Scientist: The target is a bacterial MoaD/ThiS family protein.

Target sequence: MLKWQWLIDMKITIKLFAKLQEGRFDVRDVEIKKTITIDAIRKNLKISKKEKLVILINGKHAELHNKVKDGDVIAIFPQIGGG

Starting minibinder: SAARAFLNLIRRRFSKEERRKLAAELRRLGERFRKGGVSEDEVMEAFISAKSSSLSKKDRDELMALFYQLLAPDPKGERFEEILRRILALQ

Predicted structure:
């Protein structure tokens, strides 16, 4: 591309684990037009707001309010047992 | 607790030799893990590589979820080192 790319699509990878895969997927590459929060991803995936989750961005723990960047790998696990 | 549930699953599924291998695999990841340079796939591979037999999908899923749950938050890596010691201390 020879032009300025200030509006290029961002690419993220979403990984789901355990029961979160059911009816969904295990790994998906997604293009988005602008940065979004993890909560926006949760909502788009139709994961209940009451679901207790463990969230990683590039292997580091993250929260629902954190925003994603181009190239991020987002891993989402359900909490298991007392938590 | 997540730590208790994790260690119980390790005790049930990993022999003493497999626990030694697991601790070594996880320790190899240690410094990069604290810096956020370790993927979920690398952690999963550590569990799989330590086993002499296969782990079921259910067990792999539970190990991964519990492992990351018990380490949140662990900014100084103290929980990581403690869990490695406890894995090795299991009967």
């Amino acid at each position: 591309m020879l032009k300025w790319q200030w509006l290029i699509d961002m690419k993220i990878t979403i990984k789901l684990f355990a029961k979160l895969q059911e009816g969904r997927f295990d790994v998906r590459d997604v293009e988005i037009k602008k940065t979004i929060t993890i909560d926006a991803i949760r909502k788009n995936l139709k994961i209940s707001k009451k679901e207790k989750l463990v969230i990683l961005i590039n292997g580091k723990h993250a929260e629902l309010h954190n925003k994603v960047k181009d190239g991020d790998v987002i891993a989402i696990f359900p909490q298991i047992g007392g938590g | 607790s997540a730590a208790r549930a994790f260690l119980n699953l390790i005790r049930r599924r990993f022999s003493k030799e497999e626990r030694r291998k697991l601790a070594a695999e996880l320790r190899r990841l240690g410094e990069r893990f604290r810096k956020g340079g370790v993927s979920e796939d690398e952690v999963m591979e550590a569990f799989i590589s330590a086993k002499s037999s296969s782990l079921s999908k259910k067990d792999r899923d539970e190990l991964m979820a519990l492992f990351y749950q018990l380490l949140a938050p662990d900014p100084k890596g103290e929980r990581f080192e403690e869990i490695l010691r406890r894995i090795l201390a299991l009967q």

All structures and binding outcomes here are computed, not measured.

What does M64F do to the binder, whose M64 rests against target F77?

Colleague: That design is predicted to bind far more weakly than the start. No reliable pose emerges, so I can only suggest that a rigid ring fits poorly where flexible methionine can adapt.

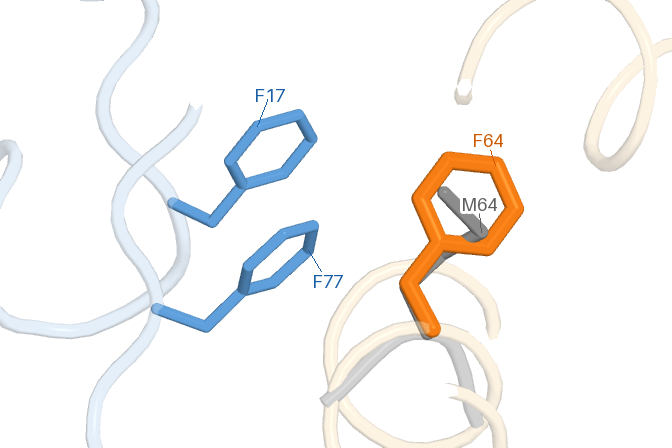
M64F near target F17 and F77, with the old side chain gray, the new one orange and target residues blue. Dashes in these pictures mark polar contacts in a single prediction; the text counts only contacts that most of the models share.

Scientist: What about L71I with A72N? Binder L71 grazes target H61, and A72 sits against it.

Colleague: The score is about level, so the start remains the running best. N72 still meets target H61, I71 has no lasting contact, and binder Y68 loses its backbone hydrogen bond with that histidine, apparently at little net cost.

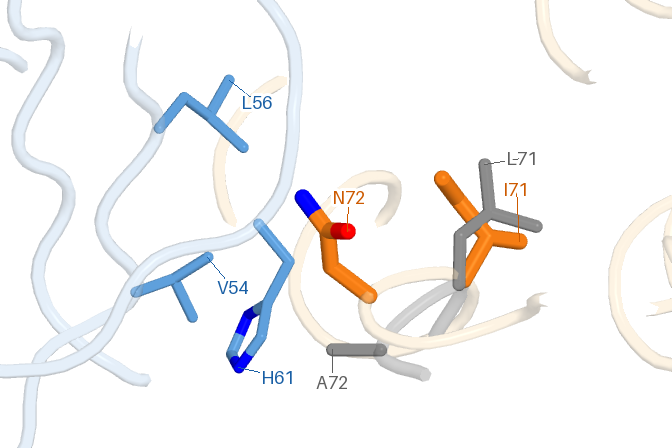
A72N and L71I with target V54, L56 and H61.

Scientist: Besides making that bond, Y68 lies against target L56 and F77. How does Y68I fare?

Colleague: It is far inferior by the score. Isoleucine touches both residues but loses the bond. Binder V38 gains a backbone hydrogen bond to target G59, while binder E40 leaves target A75. A shorter, branched side chain may cover this hydrophobic patch less well.

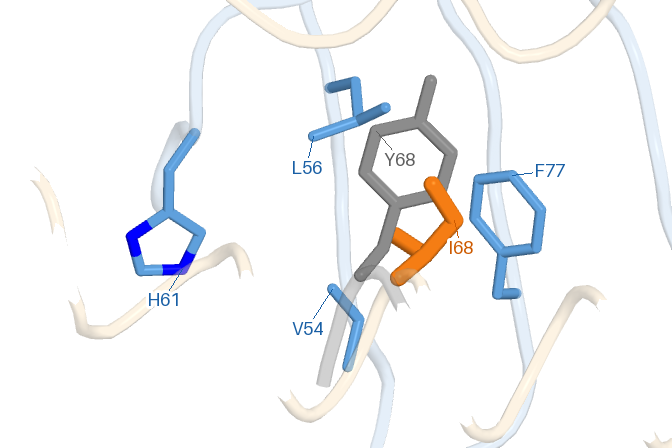
Y68I with target V54, L56, H61 and F77.

Scientist: And D41E with Q69F? Binder D41 forms a salt bridge with target K15, while binder Q69 touches target V54 and Q79 and hydrogen-bonds to the I80 backbone.

Colleague: The pair is predicted to bind much more weakly, with no dependable pose. Phenylalanine cannot make glutamine's hydrogen bond, a plausible cost, but this design doesn't separate the mutations.

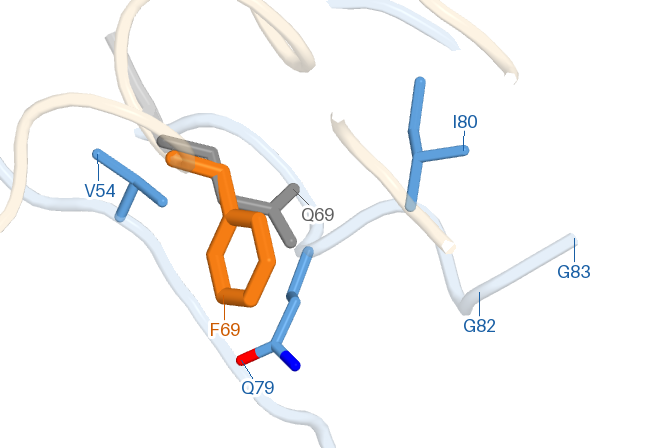
Q69F with target V54, Q79, I80, G82 and G83.

Scientist: Next come R34Y and E40Y. Binder R34 has no stable target contact, whereas E40 pairs with target K15 and touches A75.

Colleague: By the score, this is far inferior. Y34 makes no lasting contact, and Y40 spreads over target K15, F17, L56, A75 and F77. The added packing may not repay the lost salt bridge, though R34Y could also matter.

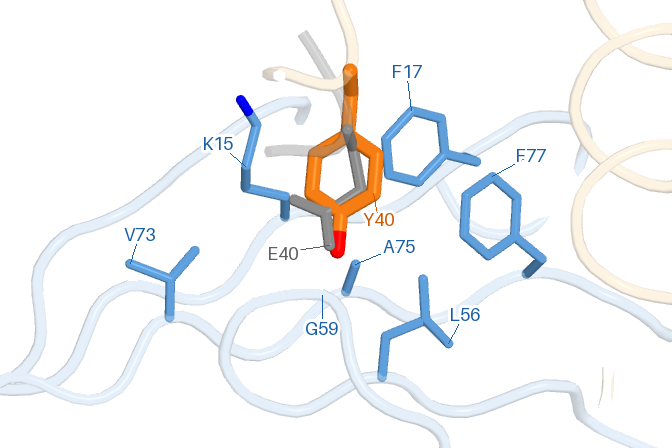
E40Y with target K15, F17, L56, A75 and F77.

Scientist: Binder K35 has no regular partner on the target. What happens with K35Y?

Colleague: Predicted binding is essentially unchanged, and the mutation isn't kept. Tyrosine finds no partner either, which probably explains it.

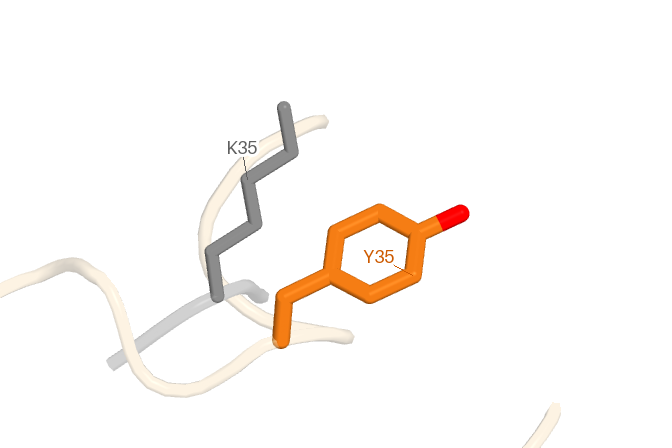
K35Y, with no target residue close enough to draw.

Scientist: Suppose E40Y comes with K57A, replacing both the bridge to target K15 and binder K57's hydrogen bond to target Q21?

Colleague: That design is predicted to bind far more weakly. Its placement is too uncertain to describe contacts, but removing two polar links may leave it poorly anchored.

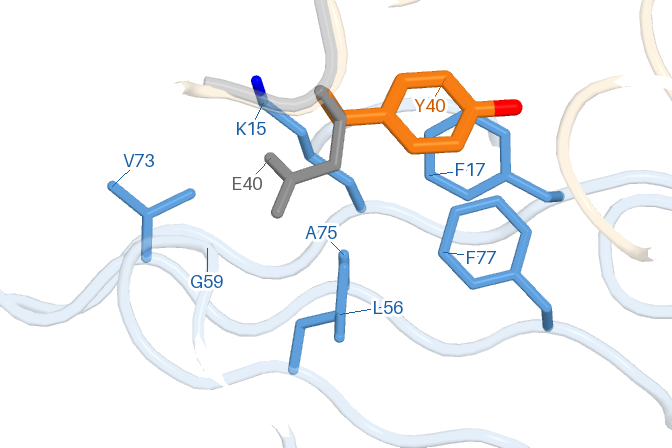
E40Y laid onto the earlier design's pose, near target K15, F17, L56, A75 and F77.

Scientist: And E40L alone, again replacing the glutamate beside target K15 and A75?

Colleague: It is inferior to the start by the score. Leucine reaches target L56, A75 and F77 but cannot pair with K15. This suggests that negative charge is worth more here than extra hydrophobic contact.

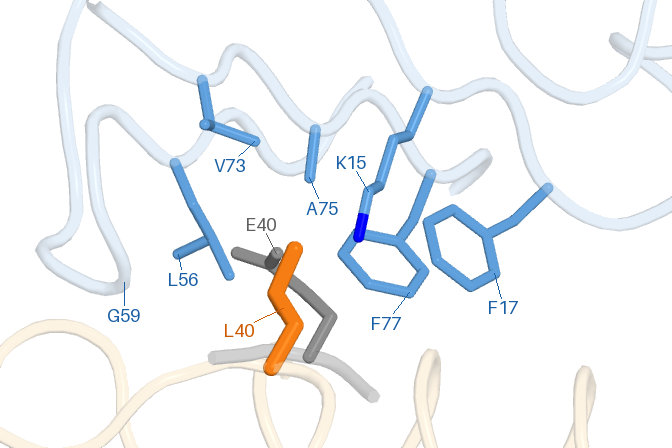
E40L with target K15, L56, A75 and F77.

Scientist: Binder F33, in helix 2, makes no consistent contact with the target. What does F33Y do?

Colleague: It is predicted to bind more tightly and becomes the running best. The added hydroxyl hydrogen-bonds to the backbone of target H61. Binder V38 gains a backbone-to-backbone bond with target G59, and binder D61 and M64 now meet target F17. Binder Y68 loses its bond with target H61 and its contact with F77. The hydroxyl seems to encourage a better overall seating.

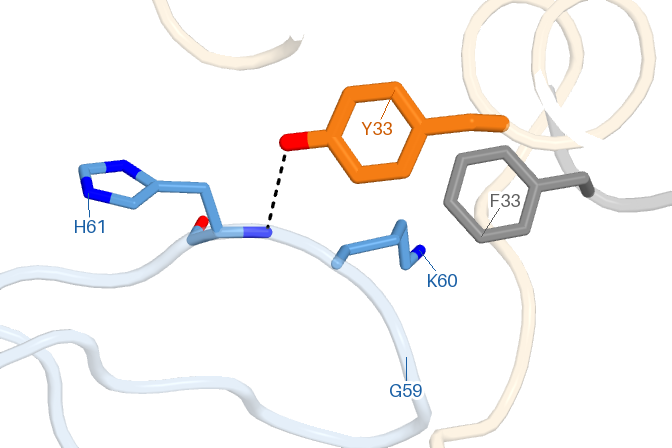
F33Y with target G59, K60 and H61.

Scientist: With Y33 carried forward, what about L66Y? Binder L66 leans on target I80.

Colleague: This one is predicted to bind more weakly. Y66 touches target I80 and G81, and binder Y33 and Y68 gain target K60 and F77, respectively. However, binder E40 loses target A75, and binder A72 loses target H61. Perhaps the larger ring shifts the binder unfavorably.

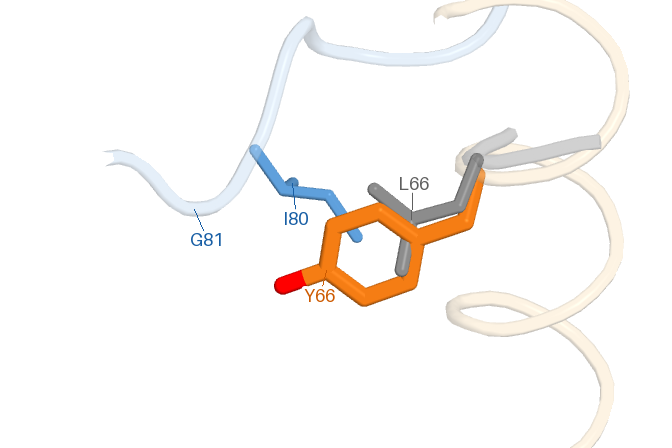
L66Y with target I80 and G81.

Scientist: How do S39N and Q69Y fare together? Binder S39, in a loop, brushes target G59. Q69 contacts target V54, Q79 and I80, bonding to the I80 backbone.

Colleague: They are far inferior by the score. N39 still only skims target G59. Y69 stays against target V54 and Q79 but bonds to Q79 instead of I80, and binder E40 loses its packing against target K15. The missing backbone bond is a likely cost, although neither mutation is isolated.

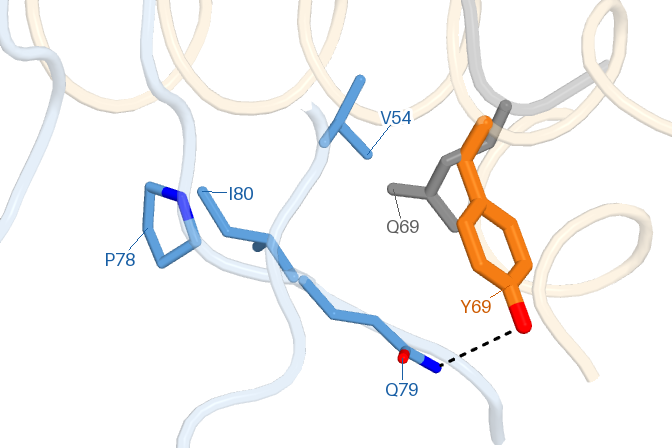
Q69Y with target V54, P78, Q79 and I80.

Scientist: Then E62Y with A72I, both in helix 4? Binder E62 touches target I80, and A72 touches target H61.

Colleague: The combination is superior by the score and joins Y33 in the running best. Y62 spans target A18 and I80, I72 keeps target H61, and binder Y68 regains target F77. More nonpolar surface plausibly improves the fit, but either mutation could be responsible.

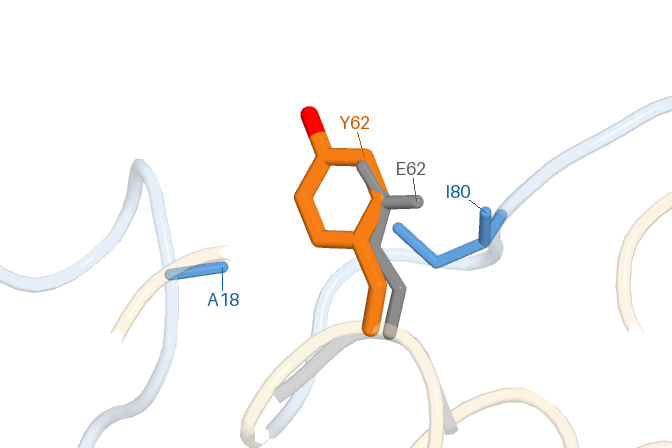
E62Y with target A18 and I80.

Scientist: Q69N shortens the binder side chain that meets target V54, Q79 and the I80 backbone. What follows?

Colleague: It is predicted to bind far more weakly than the running best. N69 bonds to the backbones of target P78 and I80 and touches Q79 and I80, but loses V54. Binder Y62 also leaves target A18. Glutamine's reach appears to matter along with its amide.

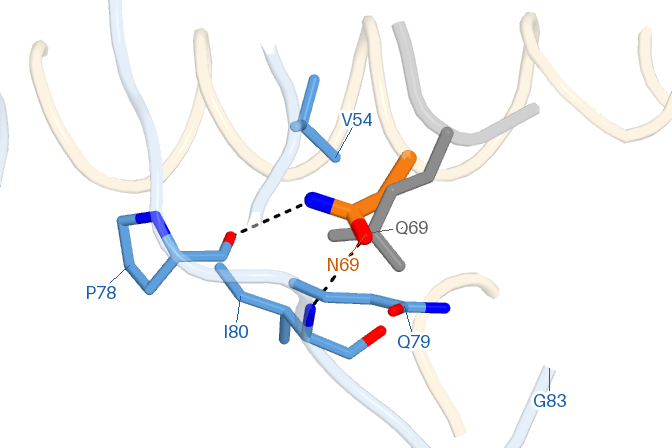
Q69N with target V54, P78, Q79 and I80.

Scientist: What about M44Y with Y62I? Binder M44 hardly reaches target F17, and Y62 lies across target A18 and I80.

Colleague: The score is much the same, so the running best stands. Y44 has no persistent contact, and I62 keeps only target I80. A ring at binder position 62 may be dispensable, unless the mutations offset each other.

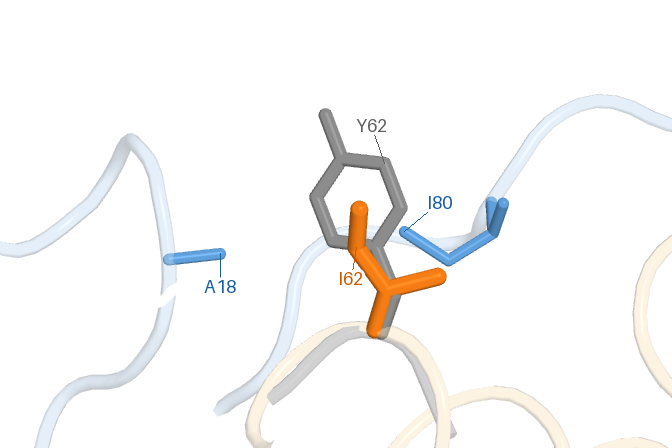
Y62I with target A18 and I80.

Scientist: And D41E by itself, at the salt bridge to target K15?

Colleague: It is predicted to bind about as tightly, and D41 stays. Glutamate preserves the bridge, so charge seems more important than length. That points toward Q69F as the problem in the earlier pair, though the background differs.

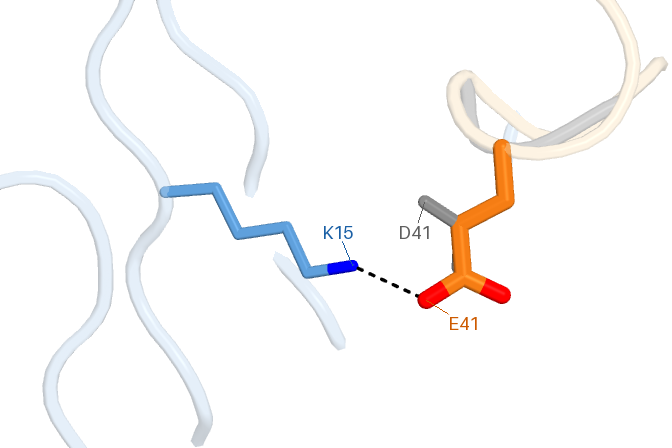
D41E with target K15.

Scientist: What of M64F with Y68V? Binder M64 now contacts target F17 and F77, and Y68 contacts target L56 and F77.

Colleague: The design is far inferior by the score and has no trustworthy pose. Crowding at 64 and poor coverage at 68 would fit the earlier single mutations, but there are no contacts to confirm it.

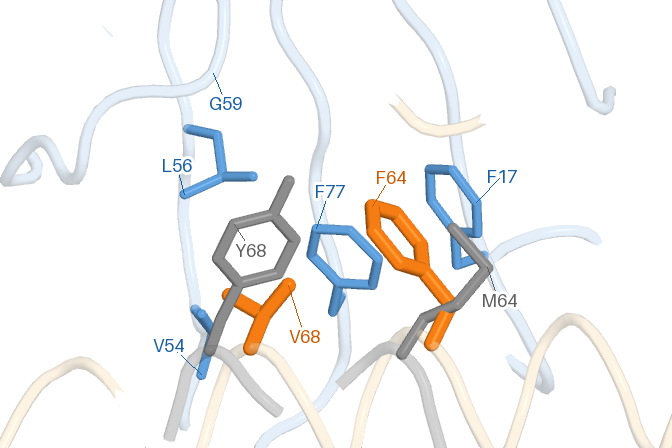
Y68V and M64F with target F17, V54, L56, G59 and F77.

Scientist: Which design is best overall?

Colleague: The one carrying F33Y, E62Y and A72I. It has a confidently modelled interface and is predicted to bind far more tightly than the start.

Final sequence: SAARAFLNLIRRRFSKEERRKLAAELRRLGERYRKGGVSEDEVMEAFISAKSSSLSKKDRDYLMALFYQLLIPDPKGERFEEILRRILALQ

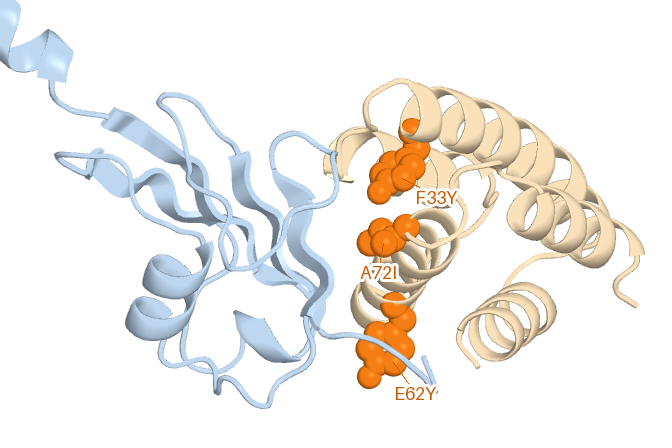
The final complex, with the target pale blue, the binder pale orange and side chains that differ from the start as orange spheres.

Scientist: So what does this target want from a binder?

Colleague: The predictions favor a largely nonpolar face on helix 4, with binder M64, A65, L66 and Y68 covering target F17, L56, F77 and I80. Tyrosine at 62 and isoleucine at 72 are favored as a pair. Glutamine suits 69, where it reaches both target V54 and the I80 backbone.

Around that face, they favor acidic residues at binder 40 and 41 for target K15, and hydrogen bonds from binder V38, K57 and D61 to target G59, Q21 and A18, respectively. Tyrosine is preferred at 33, although its bond to target H61 isn't among the final model's contacts.

They argue against trading the charge at 40 for bulk, placing phenylalanine at 64 or tyrosine at 66, shrinking Y68 to a branched side chain, or replacing Q69 with a ring or a shorter amide.